Editing a nanobody against a bacterial DUF433 protein

The starting design is a 112-residue nanobody, modelled against a bacterial DUF433 domain-containing protein.

Starting design: EVQLVESGGGLVQAGGSLRLSCVASGISSSMPMTAWYRQPPGNERDWVATISRKKILYADSVKGRFTVSRDNAKNTLYLQMNSLEPEDTATYYCWDKIREIWGQGTLVTVSS

Target: MHNNKILYNGLKIERTDHPHIVRVSGVGGGEPIIMGTRIMVRTIIEQYQMGSSVEEILWDYPNLTSAQVHDALSYYHDHKAEMDAILAQATYEYWQPVILQLGTHHAKTVSQ

All structures and outcomes here come from computation, not experiment. Numbering is sequential along each chain and follows no antibody scheme.

In the binder's CDR1, P32 rests on target D60, and M33 on target Q47 and M50. In CDR2, S52 and K55 also meet target M50, while R53 pairs with the target's acidic E56 and D60. In CDR3, K97 pairs with target E46, and I98 lies against target D60 and Y61. Each variant is made from the parent, the best design so far, and its edits are kept only if it improves on that parent.

Would T50Y, S52L and R53N together hurt how this binder sticks to the target? Prediction: Yes, they should hurt. In the parent, T50 touches target Y94 and W95, S52 hydrogen-bonds to the backbone of target M50, and R53 makes salt bridges. The variant cannot be placed reliably. Added bulk or lost charge could be responsible.

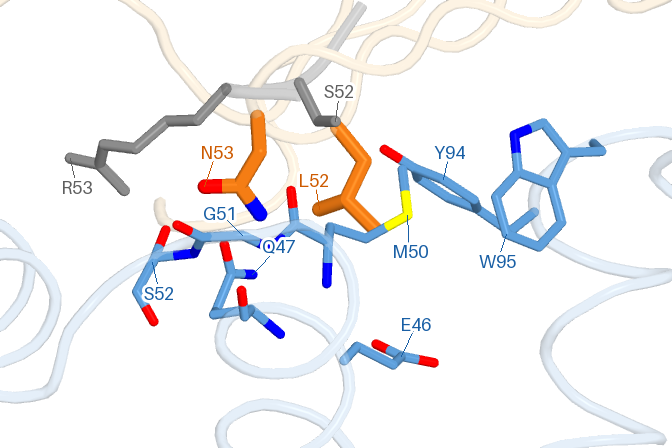
R53N and S52L on the parent's pose, with old side chains gray, new ones orange, and target residues including M50, G51 and S52 blue. The close-ups each come from a single predicted structure, whose polar contacts are dashed; the text counts only contacts that most of the models share.

Is binding diminished in the L57W variant? Prediction: Yes, diminished. Binder L57, in CDR2, has no steady contact to lose, and the tryptophan version finds no dependable pose. The large ring may be hard to accommodate.

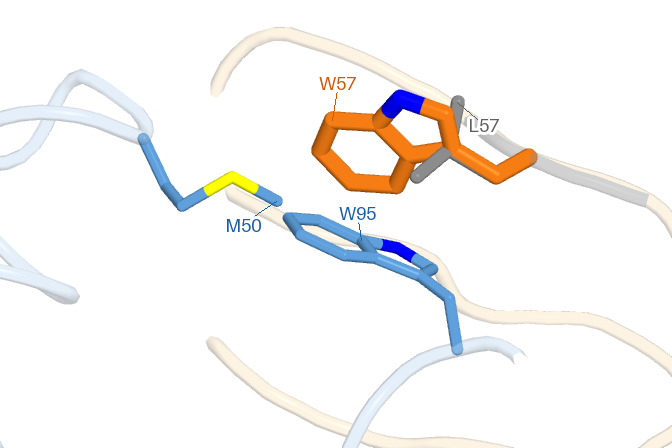
L57W on the parent's pose, with target M50 and W95.

What does I98R do to binding? Prediction: It weakens binding. Isoleucine sits against target D60 and Y61, whereas the arginine variant's placement is uncertain. A positive charge near aspartate sounds attractive, but this spot may depend more on shape.

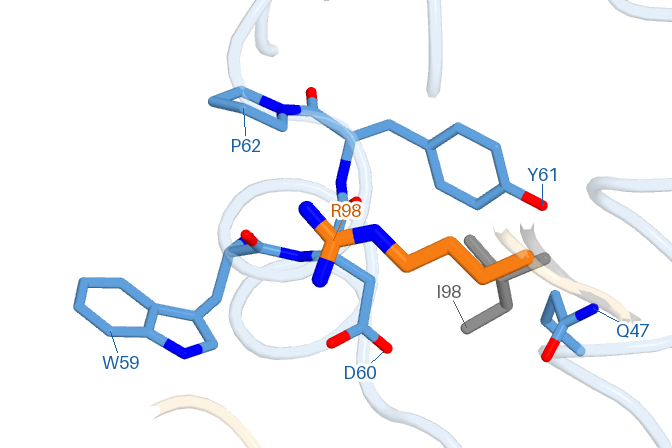
I98R on the parent's pose, near target W59, D60 and Y61.

Would the L57I variant outcompete the parent for the target? Prediction: Plausibly not; they look evenly matched. The edit preserves size and hydrophobic character at a position without steady contact. The variant's pose is unresolved, so contacts say little more.

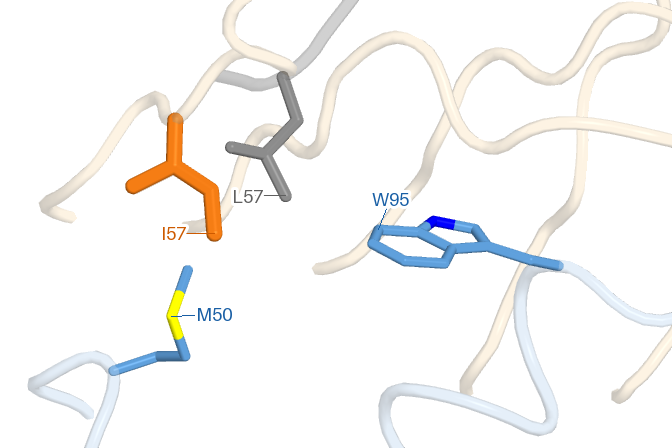
L57I with target M50 and W95.

With S30K, T50Y and I98L, would the binder hold the target more firmly? Prediction: No, less firmly. Binder S30, in CDR1, only grazes target D60, while T50 and I98 lean on the target's aromatic residues. No trustworthy pose emerges, and the loss cannot be divided among the edits.

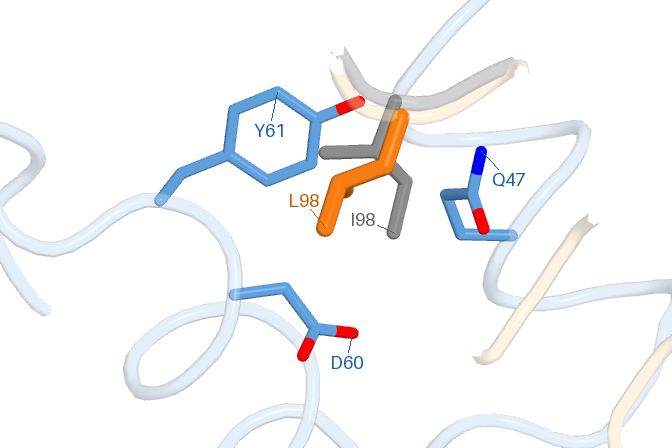
I98L on the parent's pose, with target Q47, D60 and Y61.

Is the S52M variant a stronger binder? Prediction: No, it is weaker. Methionine lacks the hydroxyl that binder S52 offers to the backbone of target M50, and it needs more room. Either could matter, but the new pose is too uncertain to tell.

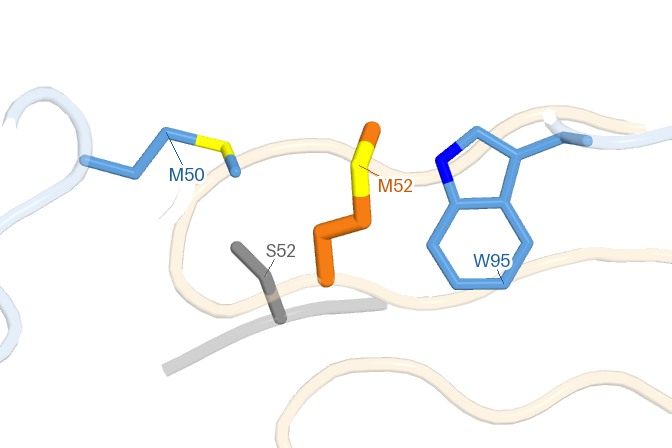
Binder S52M beside target M50 and W95.

Would R53L, K97G and I98M hurt the binder's grip? Prediction: Yes, they are expected to. The edits remove the positive charges that pair with target E46, E56 and D60, and reshape the side chain against target Y61. Lost salt bridges are a reasonable explanation, though there is no clear pose to check it against.

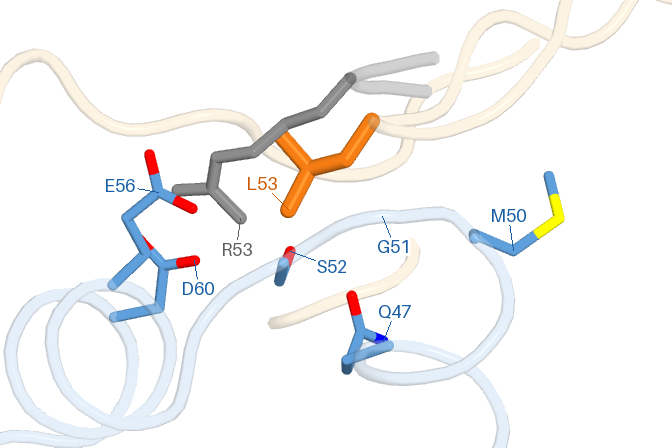
R53L on the parent's pose, near target S52, E56 and D60.

Does R53Y diminish binding? Prediction: Yes, it does. Arginine hydrogen-bonds to target S52 and forms salt bridges with target E56 and D60. Tyrosine can donate a hydrogen bond but has no positive charge, which may be why this variant settles into no definite pose.

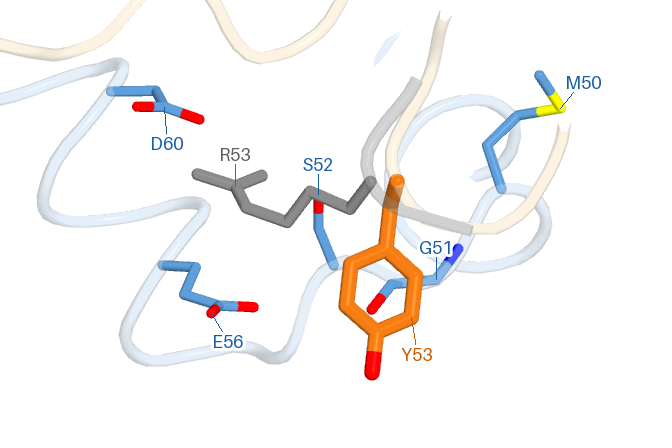
R53Y on the parent's pose, with target S52, E56 and D60.

What does P32A do to binding? Prediction: It strengthens binding, and this variant becomes the parent. Proline presses on target D60, while alanine only brushes it, and the pose shifts. Reduced contact does not itself explain the gain; removing proline's rigid ring may let CDR1 settle more comfortably.

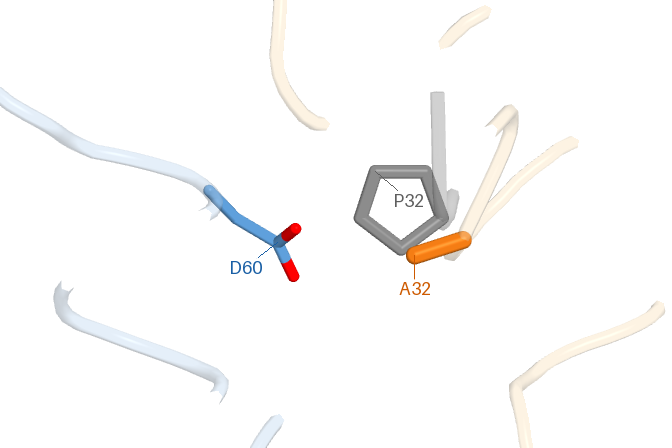
P32A beside target D60.

Would the S52G variant outcompete this parent? Prediction: Yes, plausibly it would, and S52G is carried forward with P32A. Glycine gives up serine's hydrogen bond and hardly touches target M50. The binder shifts, however, and the backbones of its R53 and K54 now hydrogen-bond to the backbone of M50. R53 also settles against target S52, while K54 loses a hydrogen bond to target G51. Removing a side chain seems to let the main chains meet.

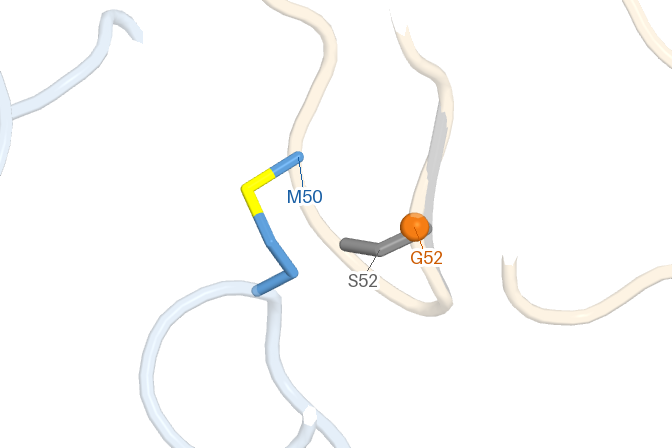
Binder S52G beside target M50, with the old binder laid onto the new pose.

With L57V, would the binder hold on more firmly? Prediction: No, about as firmly as before. In the current parent L57 lies against target M50, and the smaller valine keeps that contact. A shift separates binder T50 from target W95 at no evident cost.

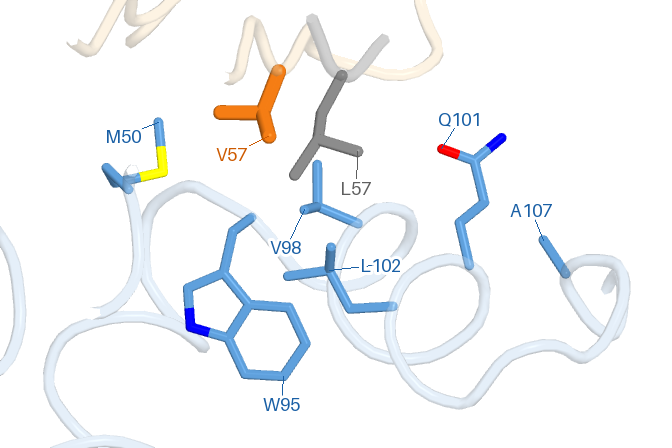
L57V with target residues including M50, W95 and V98.

Is the variant with R53P, K55Y and I98L a stronger binder? Prediction: No, it is far weaker, and its placement is unreliable. Proline has neither arginine's charge nor a backbone NH, so it could disrupt both the salt bridges and the pairing with target M50. Binder K55's hydrogen bond to the backbone of target Q49 and the fit of I98 are also at stake, so proline cannot take all the blame.

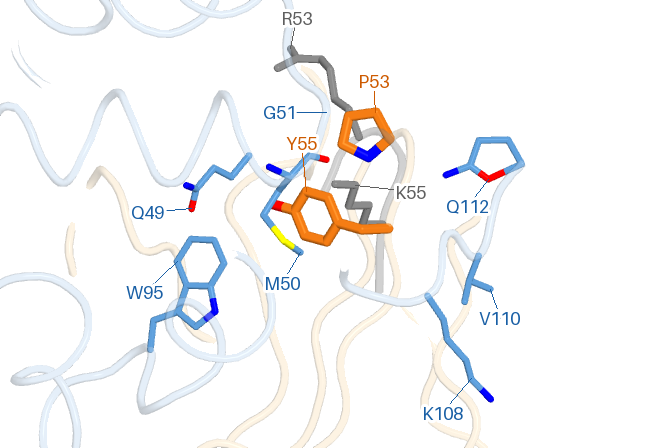
R53P and K55Y on the parent's pose, near target Q49, M50 and G51.

Would L57E hurt how the binder sticks? Prediction: No, likely no real effect, so the parent stands. Glutamate touches target M50 as leucine does, perhaps through its short hydrocarbon stretch, and binder T50 again leaves target W95. Position 57 appears to tolerate a negative charge.

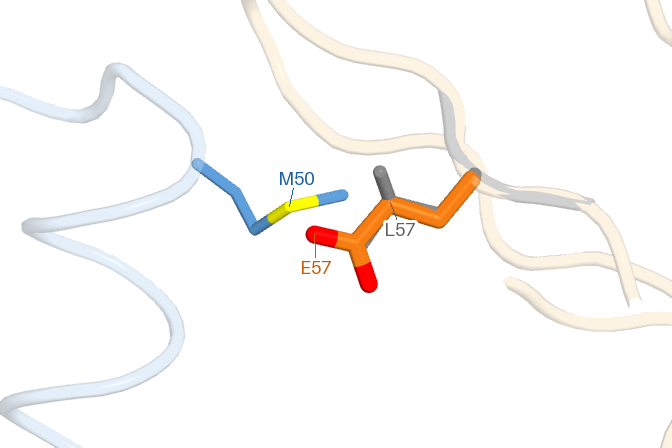
L57E beside target M50, with the old binder laid onto the new pose.

Is binding diminished by S29I, I56V and W95F together? Prediction: Yes, diminished. Binder position 29 loses a faint contact with target W59, position 56 still skims target M50, and binder position 95 has no steady contact before or after. The pose shifts, bringing binder M33 onto target E46 and binder W47 onto target T91. Meanwhile T50 leaves target W95, and R53 loses its salt bridge to target E56, which may outweigh the gains.

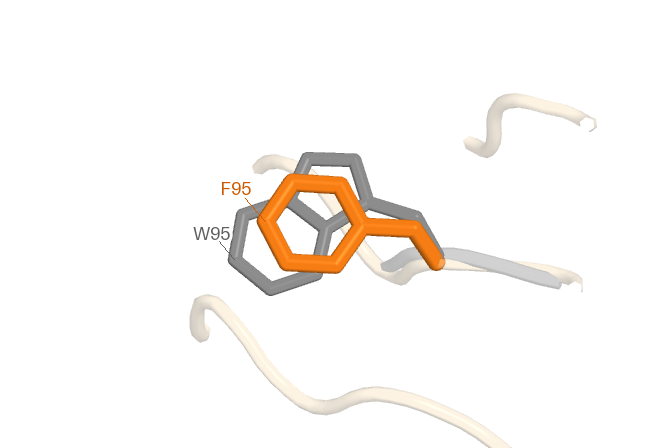
Binder W95F, with the old binder laid onto the new pose and no target residue near enough to draw.

What does R53I do to binding? Prediction: It weakens binding greatly. Isoleucine keeps the backbone hydrogen bond to target M50 and touches target G51 and S52, but loses the hydrogen bond to that serine and the salt bridges to E56 and D60. Binder T50 also leaves target W95, but that happens in harmless variants too. The loss of arginine's charged tip is the likelier cause.

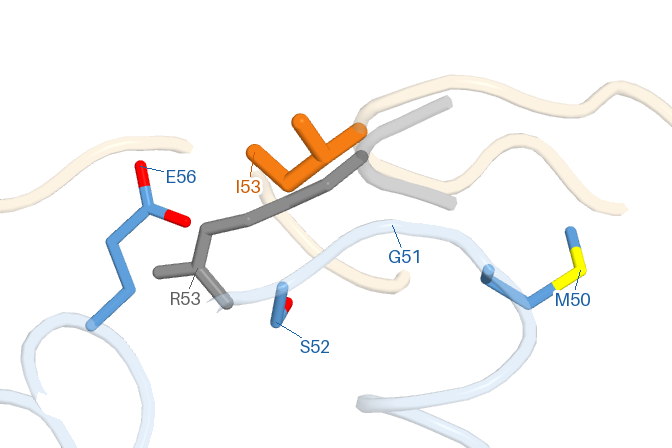
R53I with target M50, G51, S52 and E56, the old binder laid onto the new pose.

Would I98L on its own outcompete the parent? Prediction: No, plausibly it would lose. Leucine meets target D60 and Y61 as isoleucine does, while the pose shifts and binder T50 parts from target W95. These contacts do not explain the drop; isoleucine's branching close to the backbone may simply fit better.

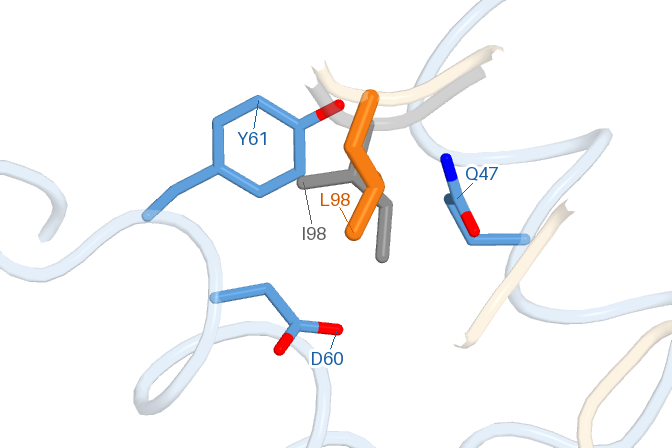
I98L with target Q47, D60 and Y61.

With M33L, T34M and L57A, would the binder hold the target more firmly? Prediction: Yes, more firmly, and all three edits are kept. Binder L33 retains methionine's contacts with target Q47 and M50 and trades target W95 for E46. Position 34 still has no steady contact, and A57 only grazes target M50. As the pose shifts, binder I98 gains target Q47 and T50 loses target W95. A snugger fit on the helix carrying E46 and Q47 is plausible, but no single edit can be credited.

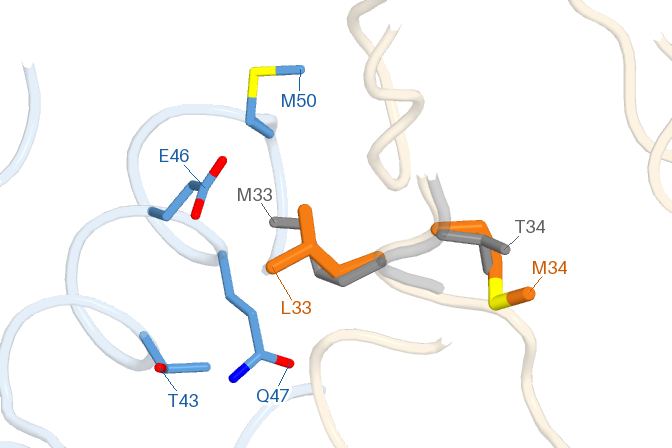
M33L and T34M with target T43, E46, Q47 and M50, the old binder laid onto the new pose.

The best design overall carries P32A, M33L, T34M, S52G and L57A. It is predicted to bind far better than the start, with moderate confidence in its modelled interface.

Final design: EVQLVESGGGLVQAGGSLRLSCVASGISSSMALMAWYRQPPGNERDWVATIGRKKIAYADSVKGRFTVSRDNAKNTLYLQMNSLEPEDTATYYCWDKIREIWGQGTLVTVSS

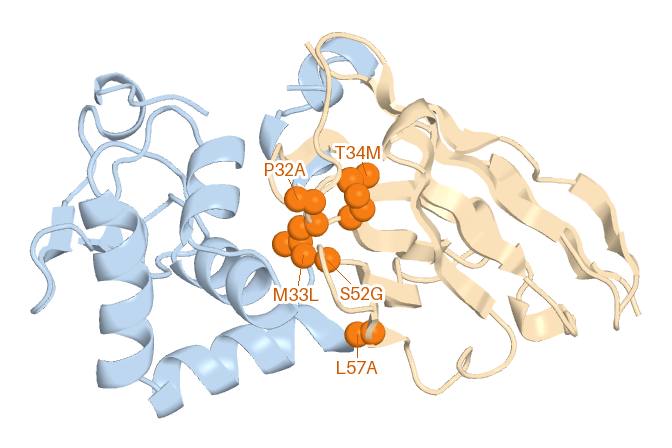
The final complex, with the target pale blue, the binder pale orange and side chains that differ from the start as orange spheres.

What does this target want from a binder? The predictions most clearly favor arginine at binder position 53, reaching target S52, E56 and D60. They favor glycine at 52, with the backbone of binder residues 53 to 55 hydrogen-bonded to target M50, and isoleucine at 98 against target Q47, D60 and Y61. In CDR1 they prefer alanine to proline at 32; leucine at 33 is supported only together with M34 and A57.

The final model also pairs binder K97 with target E46 and binder S30 with target D60. Framework residues contribute too, with R45 on target W95, W47 on target T91, and W102 on target V98 and I99, although none of these binder positions is tested alone.

The predictions disfavor uncharged replacements for R53, bulk at binder position 52, and arginine or leucine at 98. Position 57 is more forgiving, accepting isoleucine, valine or glutamate with little predicted change, but tryptophan is best avoided there.